# Designing a minibinder for a tetratricopeptide repeat protein

An arginine projects from a helix of the target, offering a binder both a positive charge and a long stem to pack against. The target is a tetratricopeptide repeat protein from Streptomyces seoulensis, and the binder has 78 residues.

Target: MAARSHPCIYRVSSSLTDAGLYQQAIEYDERTARHSNDIHGPDHPDTLSARNNLAVSYRGAGRVQGALDLRERVLADCERILGDDHPDTLSARSNFANSYRDAGRVQDALNLGERALADCERILGNDHPATLIARSNLARARDAAAAVQQLDTATPATVADLQPPSDASE

Starting binder: MLPPLDASAYRMSPSLLAGFLDFLVDFGVDVGEDRSHPHPRRYRFSVRRAPDRRRRAVERLLRAARREYRRRRARRAA

Predicted complex (target, then binder):
Amino acid sequence: MAARSHPCIYRVSSSLTDAGLYQQAIEYDERTARHSNDIHGPDHPDTLSARNNLAVSYRGAGRVQGALDLRERVLADCERILGDDHPDTLSARSNFANSYRDAGRVQDALNLGERALADCERILGNDHPATLIARSNLARARDAAAAVQQLDTATPATVADLQPPSDASE
Amino acid sequence: MLPPLDASAYRMSPSLLAGFLDFLVDFGVDVGEDRSHPHPRRYRFSVRRAPDRRRRAVERLLRAARREYRRRRARRAA
């Protein structure tokens, strides 16, 4: 089937042509995920692969909530099927944390990202590709949190700027 | 112009690949897919303009992914 040759699935958004390519990838990945789920069930590797691809395509198209919802489901399935310590579960956790950041849910991204990185370091080691990705995702979540704190405290930019972020609460 | 990065020599699990693609986007890497090749597993990542830091980060990640792939093959063969 054309679904298994998936050049659309591995596209990277910054170099792809117009938005039509993302829409085609989304439609293809949705059909593939539905088909695999109907035939093989939600736990089959093909179903998981199609969901991961769809989340990437949603992100590339700017459909942040769609990517977030899918990554939440992918993580839940990985935890149930593979267990908390499986490398795919650790990767899915980091991906989900990254989608929180994209959605502007910065504290959620920090909370989940810190857990994801700690687990990756403990289980997979510092040089594993999942650990490198998790570290990058957490760093970006921290940058996003710092930017939000600067915006929240910018108007009263006095002694309060030297205080911890909790000073921005009111 | 920076040379293409080729990820076709190693396979990533679906979740790892999704994270890797997100990583490329987050680093603002202008990445081109090689559409002249019909082979579905060939990926070509052309970094058109990037600071050396971004390029080195991508190269480090690809090297780590290649090493993990080799480890997984060795475990399966044993």
């Amino acid at each position: 089937m054309a679904a298994r040759s998936h050049p659309c699935i591995y596209r990277v958004s910054s170099s792809l042509t117009d938005a039509g390519l993302y829409q085609q990838a989304i439609e293809y990945d949705e059909r593939t995920a539905r088909h695999s789920n109907d035939i093989h069930g939600p736990d089959h590797p093909d179903t998981l692969s199609a969901r991961n691809n769809l989340a990437v395509s949603y992100r590339g198209a700017g459909r942040v909530q769609g990517a977030l919802d899918l990554r939440e489901r992918v993580l839940a399935d990985c935890e149930r099927i593979l267990g908390d310590d499986h490398p795919d579960t650790l990767s899915a956790r980091s991906n989900f944390a990254n989608s929180y950041r994209d959605a502007g849910r910065v504290q959620d991204a920090l909370n989940l990202g810190e857990r994801a990185l700690a687990d990756c370091e403990r289980i997979l080691g510092n040089d594993h590709p999942a650990t490198l990705i998790a570290r990058s995702n957490l760093a970006r979540a921290r940058d996003a949190a710092a930017a939000v704190q600067q915006l929240d405290t910018a108007t009263p930019a006095t002694v309060a700027d030297l205080q911890p972020p909790s000073d921005a609460s009111e | 112009m920076l040379p293409p990065l080729d990820a076709s020599a190693y396979r990533m699990s679906p979740s790892l690949l999704a994270g890797f693609l997100d990583f490329l986007v987050d680093f603002g890497v202008d990445v081109g897919e090689d559409r002249s090749h019909p082979h579905p597993r060939r990926y070509r990542f052309s970094v058109r303009r990037a600071p050396d830091r971004r390029r080195r980060a991508v190269e480090r990640l690809l090297r780590a992914a290649r090493r993990e792939y080799r480890r997984r093959r060795a475990r399966r063969a044993a």

All structures and binding outcomes here come from computation, not experiment. Each variant changes the baseline, meaning the best binder so far.

## Variant 1

Problem: What do L24Y and V25Y do in the binder's first helix?

Solution: Predicted binding is weaker. Position 24 has no steady contact before or after. V25 only grazes target V12 and R59, whereas Y25 packs against target R59 and G60. The binder shifts, bringing its F20 onto target P129 and I133. These added contacts do not explain the loss.

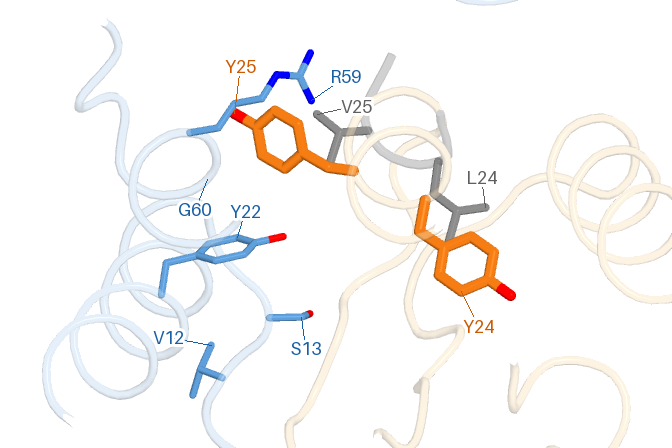
L24Y and V25Y near target V12, R59 and G60, with old side chains gray, new ones orange and target residues blue. In every panel, a dashed line is a polar contact in that particular model; a bond that most other predictions lack is treated as absent in the text.

## Variant 2

Problem: How does D22W, in the first helix, fare with the loop change Y43I?

Solution: The pair is predicted to destabilize the complex severely, leaving no reliable pose. D22 forms salt bridges with target R59 and R71, which neutral tryptophan cannot do. That is the likelier cause, though Y43's packing against target Y10 may matter too.

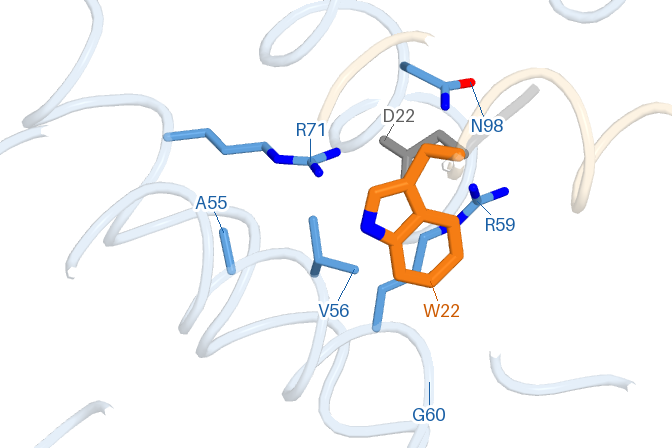
D22W overlaid on the baseline pose, with target R59, R71 and N98.

## Variant 3

Problem: What follows from L21E and E68K, one in each helix?

Solution: Predicted binding is far weaker, and the binder's placement becomes uncertain. Baseline L21 rests on target V56, a nonpolar partner ill suited to glutamate. E68, which lies against target H128 and P129, reverses its charge. Either change could be responsible.

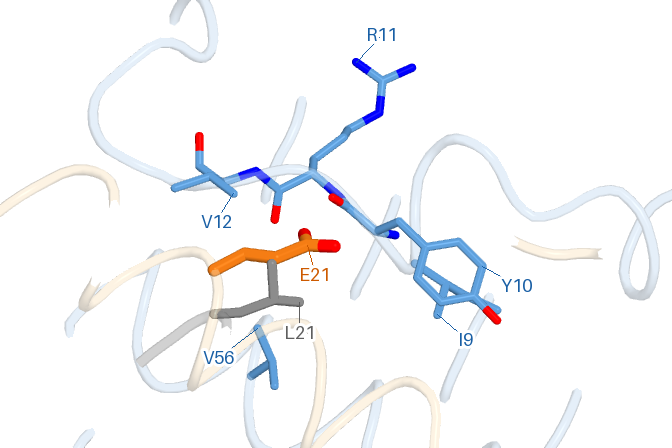
L21E overlaid on the baseline pose, with target V12 and V56.

## Variant 4

Problem: What happens with the helical changes L24H and E68R?

Solution: They are predicted to be very harmful, and no dependable pose emerges. Arginine reverses the charge beside target H128 and P129. L24 has no steady target contact, so any cost of histidine may be indirect, perhaps through the binder's fold.

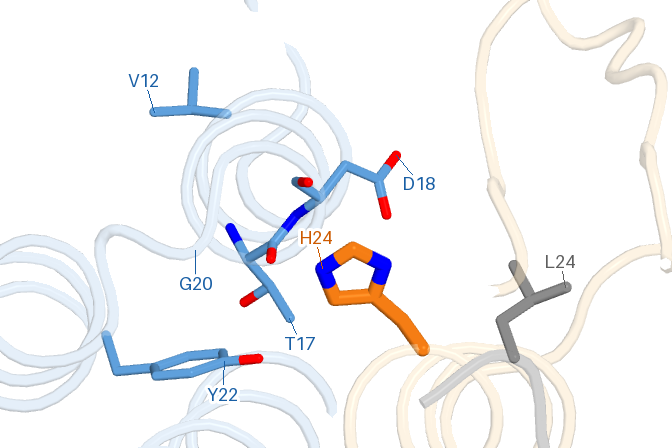
L24H with target V12, T17 and Y22.

## Variant 5

Problem: What if E68R comes with the loop change Y43F instead?

Solution: Predicted binding is weaker. The pose shifts, and F43 lacks Y43's contact with target Y10. R68 packs against target H128 and hydrogen-bonds to it, but no longer rests on target P129. Since arginine here permits a pose, L24H probably contributes to the previous variant's larger loss.

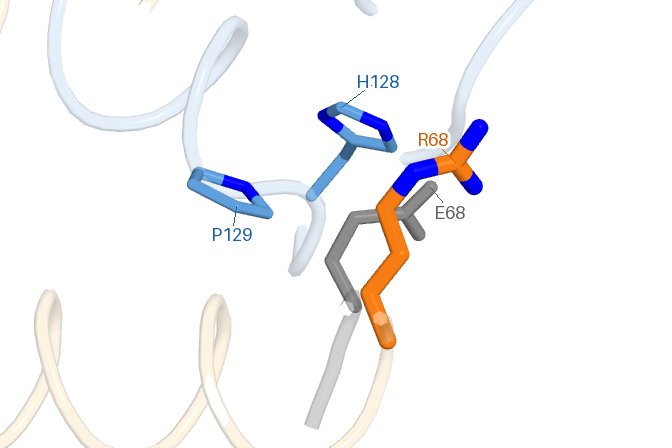
E68R with target H128 and P129.

## Variant 6

Problem: What is the effect of P14A, in the first helix, with E33A in a loop?

Solution: The model predicts a strongly destabilized complex and cannot place the binder with confidence. P14 packs against target S49, and its rigid ring may help start the helix. E33 only brushes target R11, though alanine also removes any attraction between their charges.

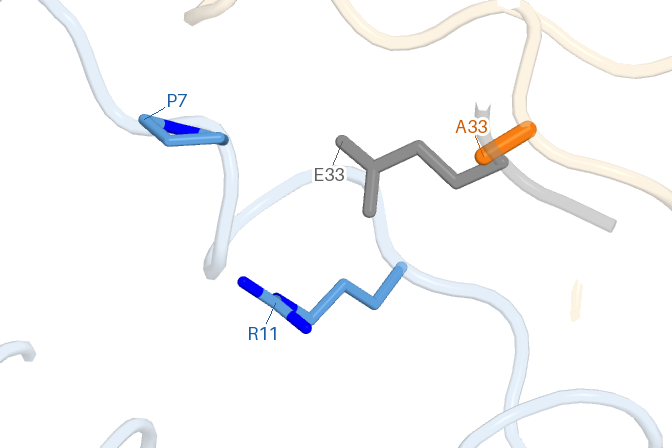
E33A overlaid on the baseline pose, with target P7 and R11.

## Variant 7

Problem: How do glutamines fare in a loop, V31Q, and the second helix, R67Q?

Solution: Predicted binding is much weaker, with no trustworthy pose. V31 and R67 make only glancing contact with target V12 and D127, respectively, which hardly explains so large a loss.

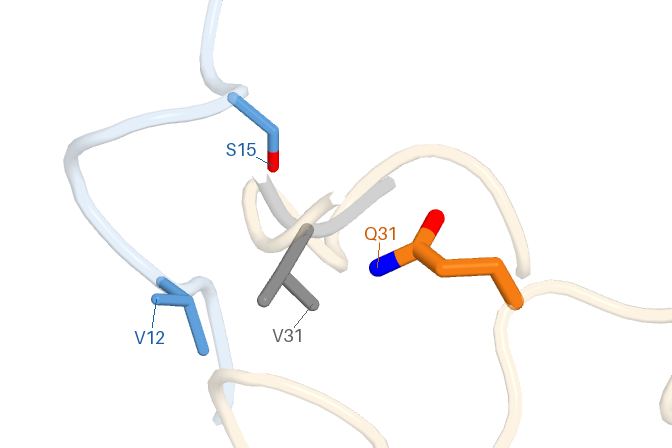
V31Q overlaid on the baseline pose, with target V12 and S15.

## Variant 8

Problem: What comes of enlarging second-helix residues with A64Y and A65I?

Solution: Together they are predicted to be very harmful, leaving the binder's position unresolved. Both alanines lie against target P129. Tyrosine may crowd that ring, and isoleucine, branched close to the backbone, may fit the helix poorly.

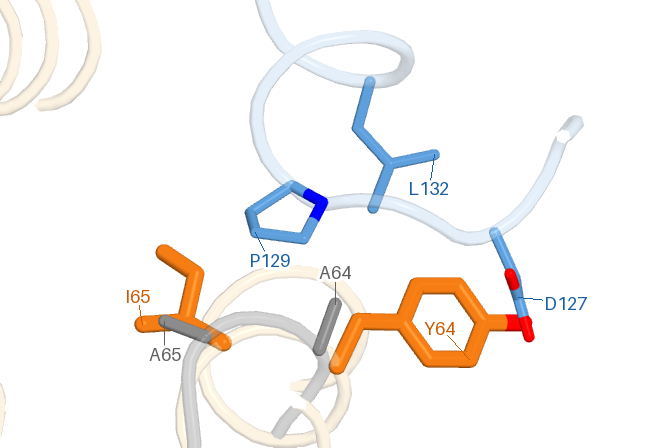
A64Y and A65I overlaid on the baseline pose, with target D127, P129 and L132.

## Variant 9

Problem: What do P40E, in a loop, and L61R, in the second helix, do?

Solution: Predicted binding becomes far weaker, without a credible pose. P40 has no lasting target contact, but L61 nestles against target P129, L132 and I133. Placing a charge on this hydrophobic patch probably accounts for the loss.

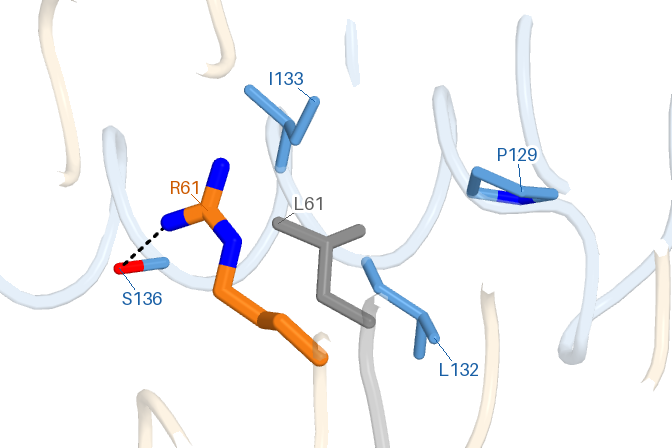
L61R with target P129, L132, I133 and S136.

## Variant 10

Problem: How does the second helix respond to R60E and L61E?

Solution: This pair is predicted to destabilize the complex greatly, and the pose is again uncertain. R60 merely skims target L132, while L61 covers the hydrophobic patch. Both charges at 61 now accompany large losses, suggesting a need for nonpolar packing, although neither is tested alone.

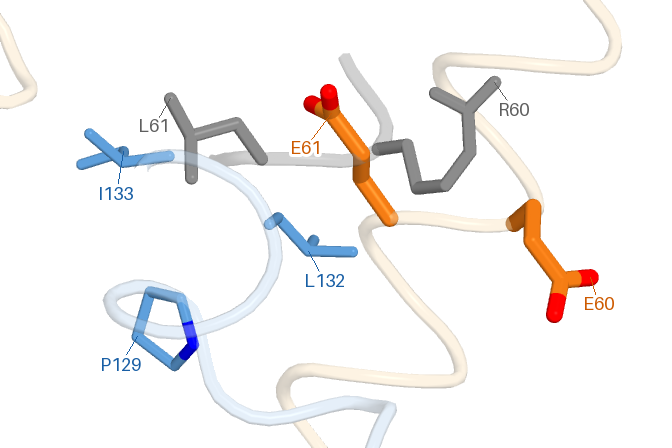
R60E and L61E overlaid on the baseline pose, with target P129, L132 and I133.

## Variant 11

Problem: What results from F27N, in the first helix, and V31I, in the following loop?

Solution: Predicted binding is stronger, and this variant becomes the baseline. F27 grazes target S136 and R140, while N27 grazes only R140. I31 loses valine's faint contact with target V12, and the pose shifts. Polar asparagine may suit this edge better, but the contacts offer no clear explanation.

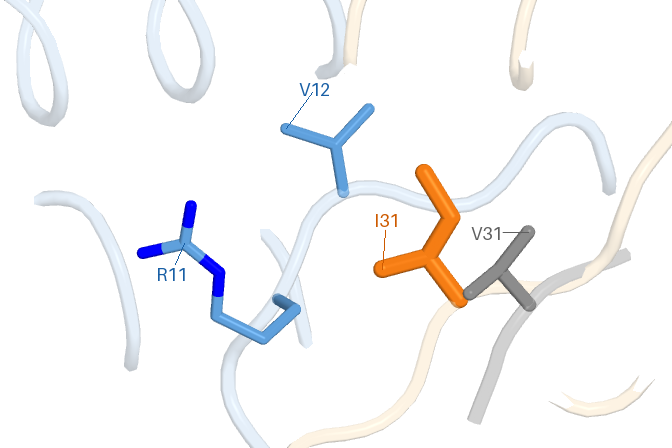
V31I, with the old binder overlaid on the new pose, near target R11 and V12.

## Variant 12

Problem: What does the loop change P40E do alongside A65L in the second helix?

Solution: The combination is predicted to stabilize the complex, and both changes carry forward. The pose shifts, and L65 packs against target P129, which A65 only brushes in the baseline. Leucine's longer reach and good fit in helices may explain the gain. E40, like P40, makes no steady contact, but its contribution cannot be separated.

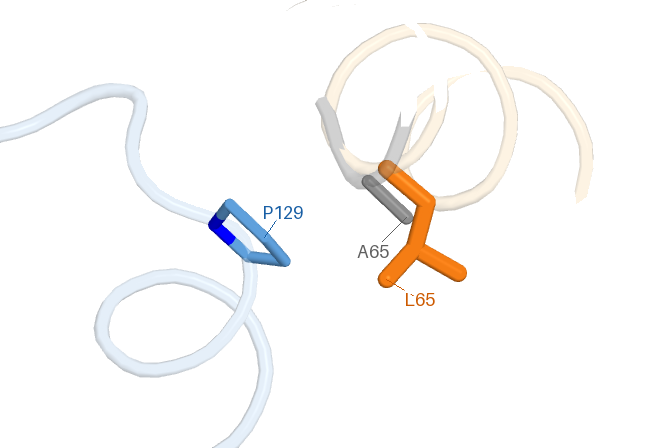
A65L with target P129.

## Variant 13

Problem: How do D22A, in the first helix, and G32D, in a loop, fare?

Solution: Predicted binding is far weaker, and no convincing pose remains. Alanine cannot keep D22's salt bridges to target R59 and R71 or its hydrogen bond to target N98. G32 scarcely reaches target I9. Large and small replacements at 22 both accompany heavy losses, pointing to the missing carboxylate.

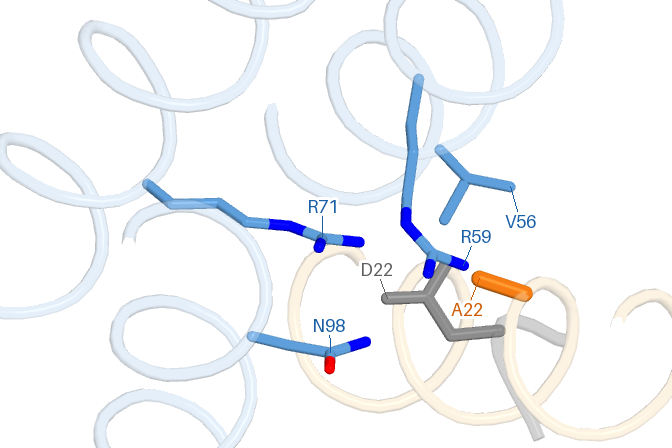
D22A overlaid on the baseline pose, with target R59, R71 and N98.

## Variant 14

Problem: What happens with the loop changes P4D and G32V?

Solution: They are predicted to be helpful, and both join the baseline. Neither new residue holds a target contact, and G32's faint touch on target I9 disappears. Elsewhere, binder P38 gains a backbone hydrogen bond to target Y28. Valine, less flexible than glycine, may reshape the loop, though P4D could also contribute.

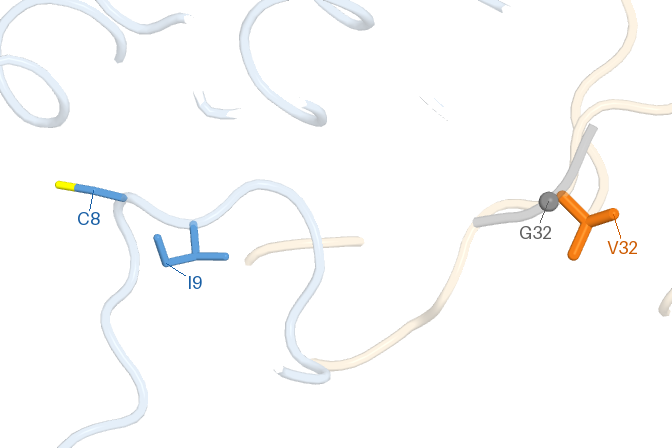
G32V with target C8 and I9.

## Variant 15

Problem: What do L2P, near the N-terminus, and L62V, in the second helix, do?

Solution: They are predicted to be harmless but bring no clear gain, so the baseline stays. Neither position engages the target steadily before or after. Binder S36 newly packs against target P7, to little apparent effect.

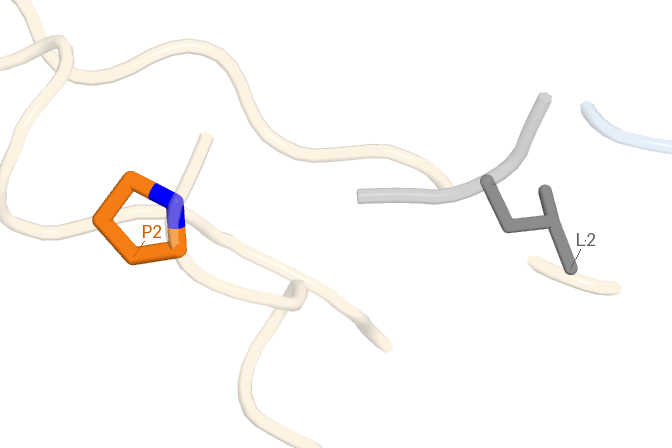
L2P, with the old binder overlaid on the new pose and no target residue close enough to draw.

## Variant 16

Problem: How does V25I, in the first helix, fare with the loop change R49G?

Solution: Predicted binding is essentially unchanged, and the baseline is kept. Position 25 trades a marginal contact with target V12 for one with target R59, while position 49 still has no steady partner. Both seem peripheral here.

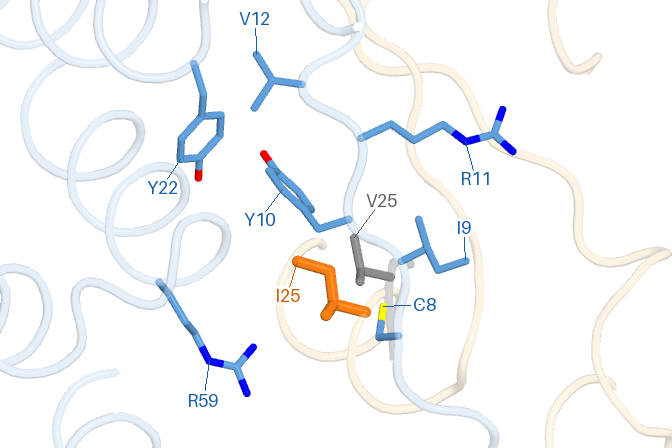
V25I with target V12, Y22 and R59.

## The resulting design

Variant 14 is the best overall, carrying P4D, F27N, V31I, G32V, P40E and A65L. Its predicted binding is far stronger than the starting binder's, and its interface is modelled with confidence.

Final binder: MLPDLDASAYRMSPSLLAGFLDFLVDNGVDIVEDRSHPHERRYRFSVRRAPDRRRRAVERLLRALRREYRRRRARRAA

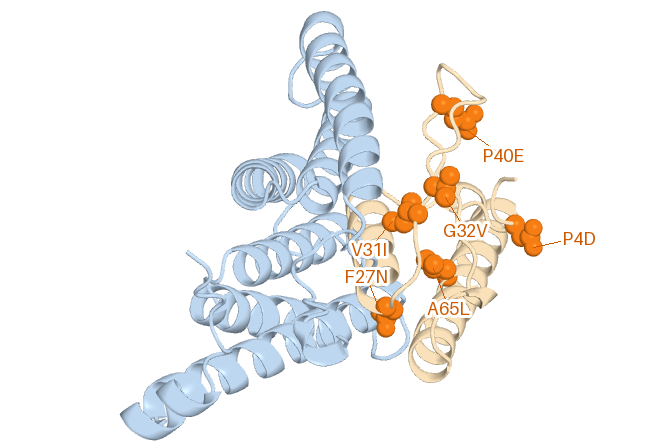
The final complex, with the target pale blue, the binder pale orange and changed side chains as orange spheres.

## What this target wants

The predictions favor acidic residues on the first helix: D22 for target R59 and R71, and D26 for target R59 and R101. Small polar S13 and S15 hydrogen-bond to target D88, while nonpolar P14, L21 and F23 pack against target S49, V56 and I133, respectively. In the loops, binder D30 and R41 form salt bridges with target R11 and D29. Several of these roles rest on modelled contacts alone.

On the second helix, the predictions favor hydrophobic L61 against target P129, L132 and I133, with small A64, longer L65 and E68 around P129. They disfavor neutralizing 22, charging 21 or 61, removing proline at 14, placing a positive charge at 68, and combining tyrosine at 64 with isoleucine at 65. Because every change comes paired, these preferences remain inferences.